Substitutions in a nanobody against a Haladaptatus RCK domain protein

The nanobody covers a mostly helical surface of its target, an RCK N-terminal domain-containing protein from Haladaptatus. Leucines give this patch a nonpolar portion, while arginines and aspartates supply charges of both signs.

Target sequence: MSQPWKDTINDARQTGNPDTCIIGGDYVGHEIANRLVNKGVSVALVDTMPPSDPPPELTVHCGASLGLTELRRVNIHEGTTILSVCPEDGVNLLMAQLARTQFGVDRVIARVNDPRRVTAFKDLNIETVDAAAALGRLITERW

Starting nanobody: EVQLVESGGGVVQPGGSLRLSCVASRISISGKFFAWYRQTPGNQRDWLATILDSGTAFYADSVKGRFTVSRDNAKNTVYLQMNSLRPEDTALYYCRDFDDDYWGQGTLVTVSS

Numbering runs sequentially along each chain, not by an antibody scheme. One helical stretch of the target presents D89, G90, L93, L94 and Q97. Another presents R116, R117, T119, A120, D123 and L124, with D114 in a nearby loop. None of these nanobodies has been made or assayed; structures and outcomes alike are computed. Each variant is built from, and compared with, the best design so far.

1. What does G31T/K32N/T56I do to the starting nanobody? Result: The combination is predicted to be beneficial and is carried forward. In CDR1, G31 only grazes target R117, whereas T31 makes a backbone hydrogen bond to it. In CDR2, I56 rests against target L94, a nonpolar pairing that T56 lacks. Position 32 has no lasting contact before or after, and binder F98 loses touch with target F121. Either new contact could help, but no single substitution can be credited.

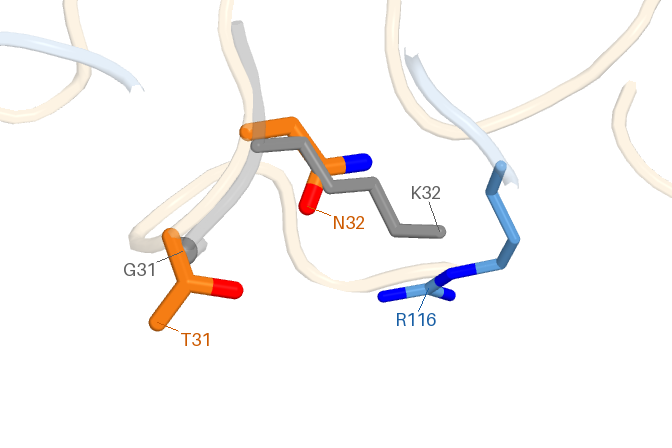
G31T/K32N near target R116, with old side chains gray, new ones orange and target residues blue. These views use one predicted model apiece and draw its polar contacts as dashes; a bond that most other predictions lack is treated as absent in the text.

2. How does S28T, in CDR1, fare? Result: It is predicted to be neutral and is not kept. Neither serine nor threonine engages the target steadily, so the added methyl group probably has nothing to act on.

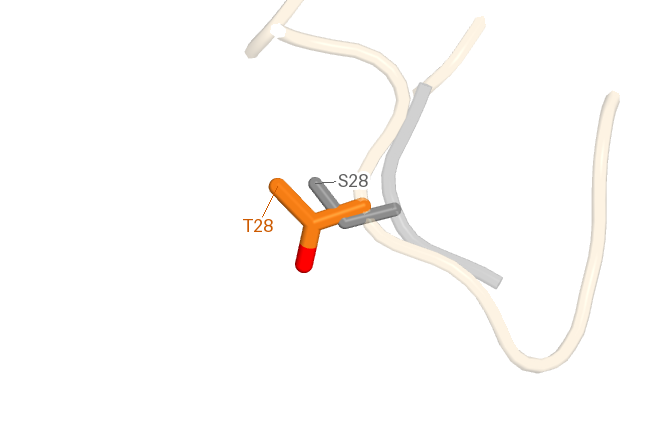
S28T, with no target residue near enough to draw.

3. What follows from F58G in CDR2? Result: This substitution is predicted to be very harmful, and F58 stays. Its ring lies against target L93, L94 and Q97, while glycine only brushes L94. Binder W47, T50 and L52 pick up contacts with target T101, Q97 and L94, respectively, but these apparently cannot replace a large nonpolar side chain covering the leucines.

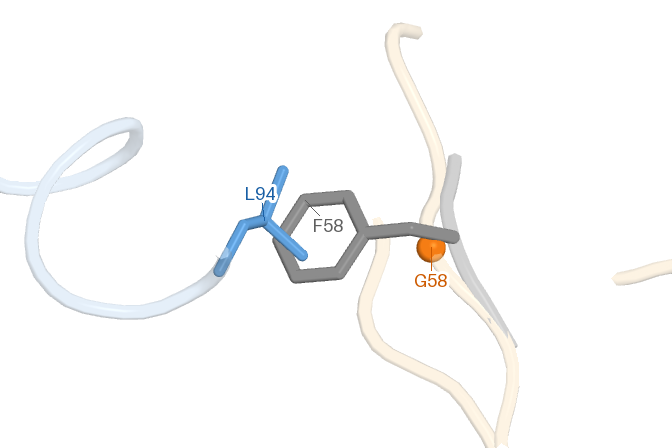
F58G beside target L94, with the old binder laid onto the new pose.

4. What is the effect of F98P in CDR3? Result: Proline is predicted to be deleterious and is dropped. F98 contacts target L93, A120 and L124; P98 meets T119 and A120 in a shifted pose. Binder R96 loses its salt bridge to target D123 and its contact with A120. Binder F33 trades target G90 for A120, and binder Y37 gains a hydrogen bond to target D123. The smaller ring may fill this space less well, and proline's restricted backbone may also reshape the loop.

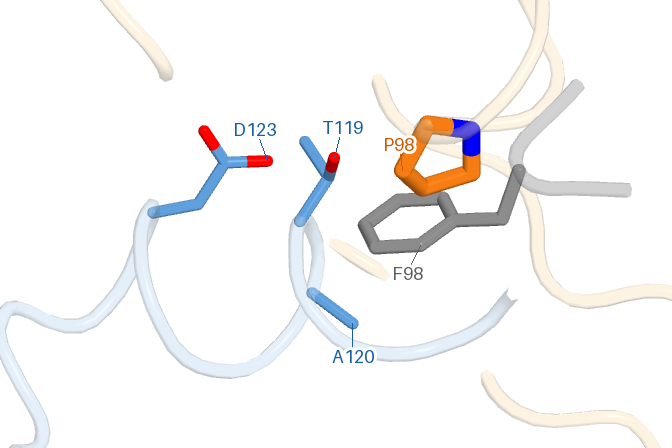
F98P with target T119, A120 and D123, the old binder superimposed on the new pose.

5. How does D99E, also in CDR3, compare? Result: It is predicted to be helpful and joins the best design so far. D99 forms salt bridges with target R116 and R117. Glutamate, one methylene longer, keeps the R117 bridge, lies against both arginines and makes a backbone hydrogen bond to R116, though it remains near the like charge of target D114. The pose shifts too: framework residues Y37 and W47 now meet target D123, Y37 with a hydrogen bond. Binder R96 lets go of target A120 and D123, and binder F33 of target G90. The gain may owe as much to this rearrangement as to the longer side chain.

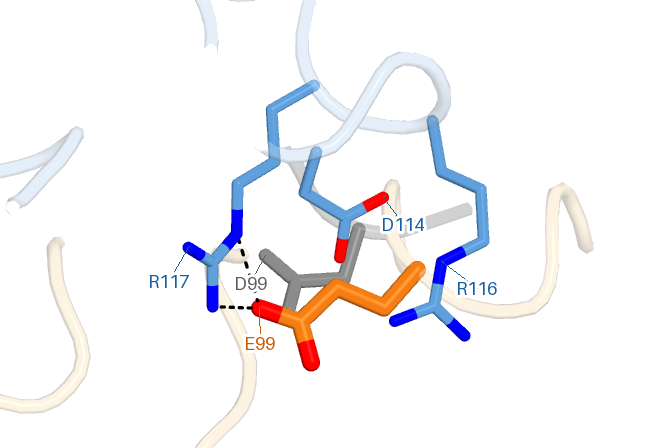
D99E with target D114, R116 and R117.

6. What happens with R96L in CDR3? Result: Leucine is predicted to be highly deleterious, so R96 remains. The arginine now rests against target T119, whereas the variant cannot be placed reliably on the target. A branched, nonpolar side chain may suit this spot poorly, but there are no dependable contacts to explain the loss.

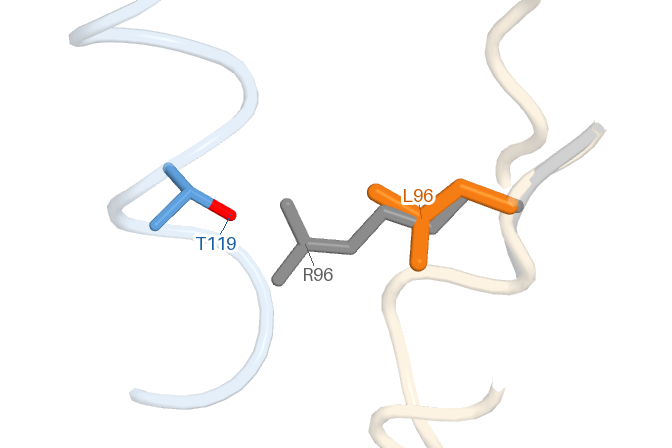
R96L near target T119, with the variant laid onto the earlier pose.

7. What do F58Y/R96K/F98W do together? Result: They are predicted to be very harmful and are discarded. Beforehand, binder F58 covers target L93, L94, Q97 and L124, binder R96 meets target T119, and binder F98 meets target T119 and A120. Afterward, no trustworthy pose emerges. Each substitution stays within a chemical family yet alters size or hydrogen bonding, and the blame cannot be divided among them.

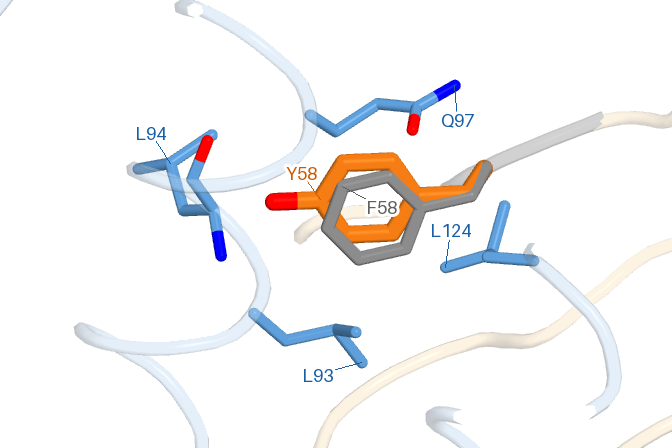
F58Y with target L93, L94, Q97 and L124, the variant placed in the earlier pose.

8. How does the design respond to F33E in CDR1? Result: The change is predicted to be strongly deleterious, and F33 is retained. The ring sits against target D89 and R117; with glutamate, the binding position becomes uncertain. An acid might in principle pair with R117, but losing the ring and bringing negative charge toward D89 plausibly outweigh that.

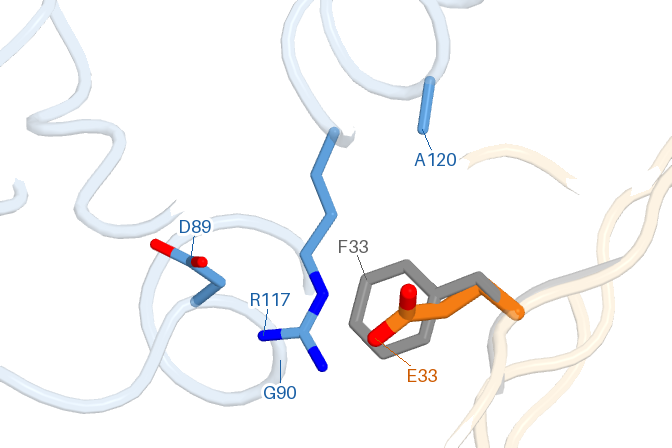
F33E with target D89, G90, R117 and A120, the variant overlaid on the earlier pose.

9. What comes of F98Y? Result: Tyrosine is predicted to be beneficial and is carried forward. It preserves the ring's contacts with target T119 and A120 and adds a hydrogen bond to D123, although binder E99 loses its backbone hydrogen bond to target R116. A hydroxyl is a good donor to a carboxylate, so the likely advantage is a polar contact gained without giving up packing.

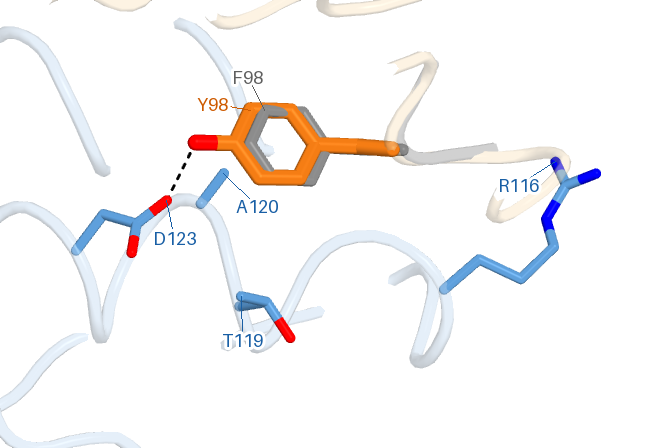
F98Y with target R116, T119, A120 and D123.

10. What does F58G do now that Y98 and E99 are present? Result: Again it is predicted to be very harmful and is not adopted. Packing against target L93, L94, Q97 and L124 dwindles to a glancing contact with L94. As the pose shifts, binder F33 and W47 find new contacts, but binder T31 and Y37 lose their hydrogen bonds to target R117 and D123, respectively. The same outcome in two backgrounds suggests that the ring anchors the interface.

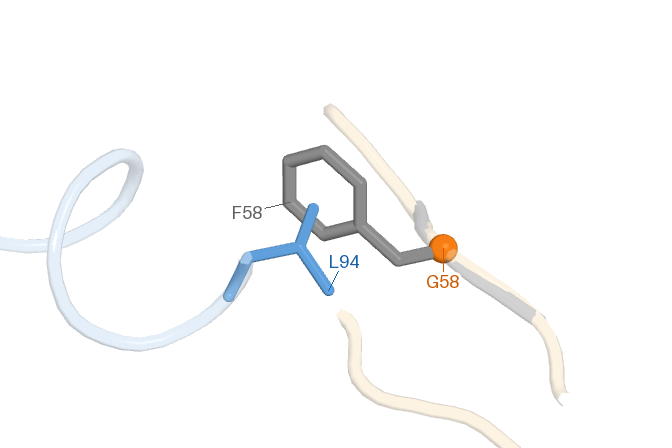
F58G near target L94, with the old binder superimposed on the new pose.

11. How does I56V/Y98L/E99D fare? Result: This variant is predicted to be deleterious and is set aside. The shorter V56 scarcely reaches target L94. L98 still meets target T119 and A120 but cannot hydrogen bond to D123 through its side chain. D99 keeps the salt bridge to target R117 and gains a backbone hydrogen bond to R116, while approaching the negative D114. Elsewhere, binder D100 gains a salt bridge to target R116, and binder F33 and R96 lose target D89 and T119, respectively. The losses at 56 and 98 are plausible causes, though neither is isolated.

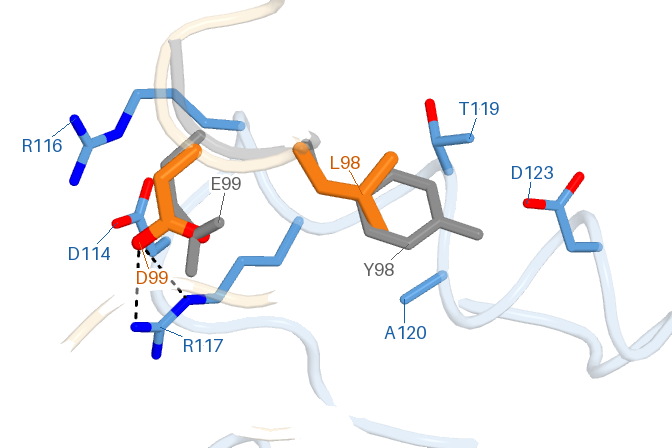
Y98L/E99D with target D114, R116, R117, T119, A120 and D123.

12. What is the outcome of I56T/R96G/Y98V? Result: The set is predicted to be severely harmful and is rejected. It shrinks the side chains that contact target L94, T119, A120 and D123, and no reliable pose is found. Lost packing, the missing hydroxyl at 98 and glycine's flexibility could all contribute.

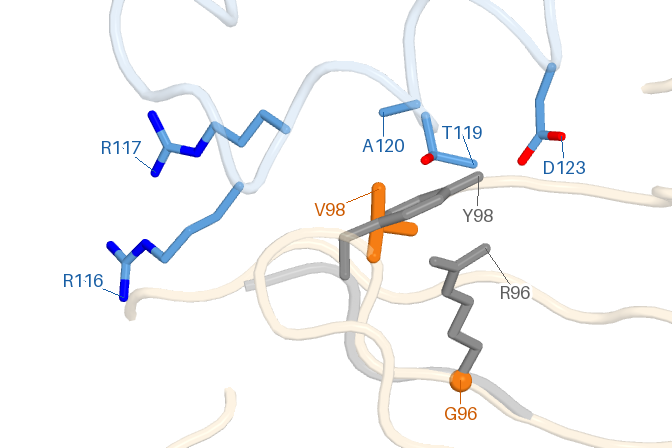
R96G/Y98V with target R116, R117, T119, A120 and D123, the variant laid onto the earlier pose.

13. What does E99D do alone? Result: It is predicted to be harmless, but with no gain, E99 stays. Aspartate retains the salt bridge to target R117. It exchanges packing against both arginines for a backbone hydrogen bond to target R116 and sits near D114. Either acid thus appears adequate in this background, which points toward I56V, Y98L or their combination with other changes as the trouble in variant 11.

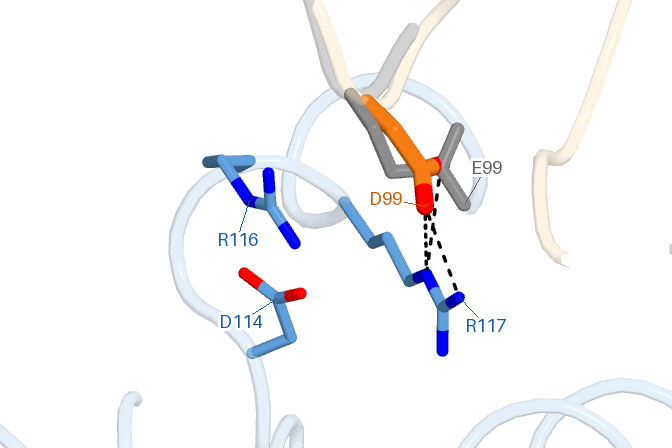
E99D with target D114, R116 and R117.

14. How does F33I/F58L/Y98V compare? Result: Swapping these aromatic residues for aliphatic ones is predicted to be highly deleterious, so the rings remain. I33 keeps target R117 but loses D89 and L93. L58 keeps target L93, L94 and Q97 but loses L124. V98 only skims the surface and lacks the hydrogen bond to target D123. Binder T31 also loses its bond to target R117, and new polar contacts from binder Y59, R96 and D100 do not make up the difference. Nonpolar character alone seems insufficient across these positions taken together.

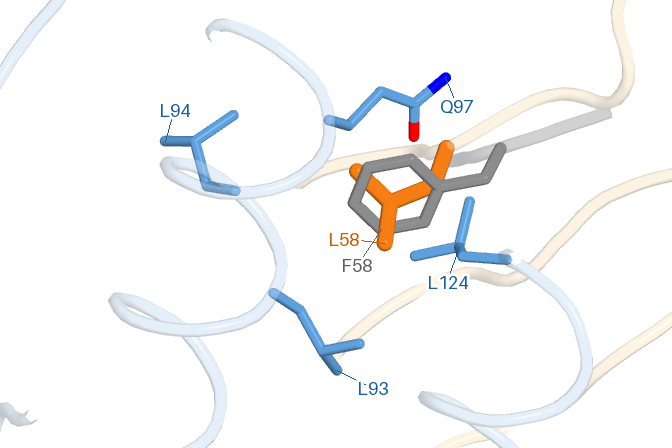
F58L with target L93, L94, Q97 and L124.

15. What is the effect of R96S? Result: Serine is predicted to be neutral, leaving the best design so far unchanged. The contact with target T119 disappears and S96 makes no stable replacement, so arginine looks dispensable here. The harm from R96L may therefore reflect something particular to leucine, or the earlier background with F98.

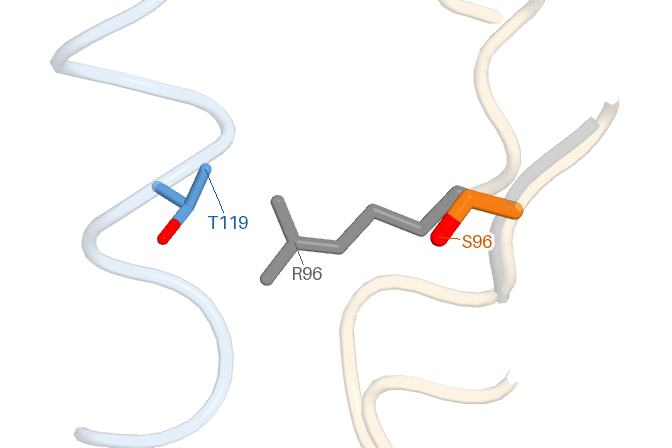
R96S beside target T119.

16. What happens with T31W? Result: It is predicted to be harmless but no better, and T31 is kept. Both residues make the backbone hydrogen bond to target R117. An interaction that relies on the main chain may explain why such different side chains are tolerated.

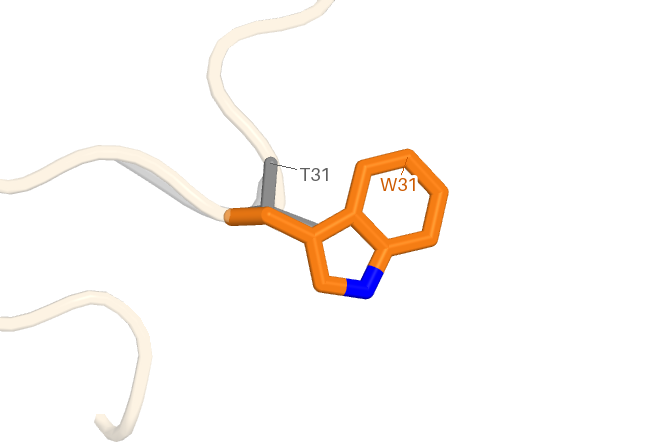
T31W, with no target residue close enough to be shown.

The best design overall is variant 9, which carries G31T/K32N/T56I/F98Y/D99E and is predicted to be a large improvement on the start.

Final nanobody: EVQLVESGGGVVQPGGSLRLSCVASRISISTNFFAWYRQTPGNQRDWLATILDSGIAFYADSVKGRFTVSRDNAKNTVYLQMNSLRPEDTALYYCRDYEDDYWGQGTLVTVSS

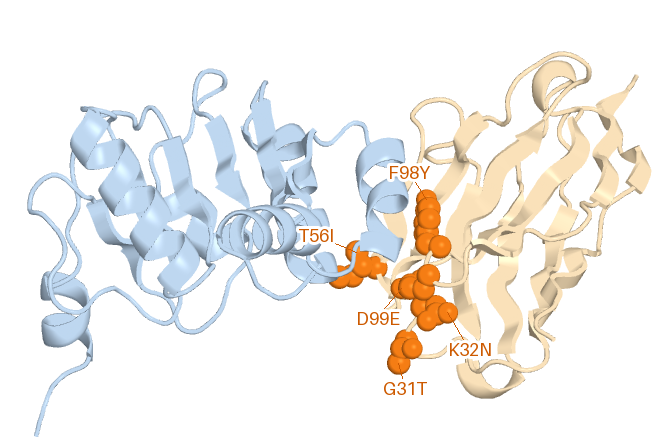
The final complex, with the target pale blue, the binder pale orange and side chains that differ from the start as orange spheres.

Against this target, the predictions favor aromatic packing bordered by matched polar contacts. Binder F58, over target L93, L94, Q97 and L124, has the clearest support. Phenylalanine is also favored at binder position 33, against target D89, L93 and R117. At position 98, tyrosine does best among the residues tried, covering target T119 and A120 while hydrogen bonding to D123. An acid at 99 pairs with target R117; glutamate helps when introduced, but aspartate does about as well in the final background.

I56 against target L94 and the backbone bond from position 31 belong to the favored design, though their separate contributions are unresolved. Binder Y37, W47 and L52 also line the interface but are never varied. There is room for threonine at 28, tryptophan at 31 and serine at 96. The predictions argue against glycine at 58, glutamate at 33, proline at 98 and leucine at 96, and against replacing the rings at 33, 58 and 98 together with smaller aliphatic side chains.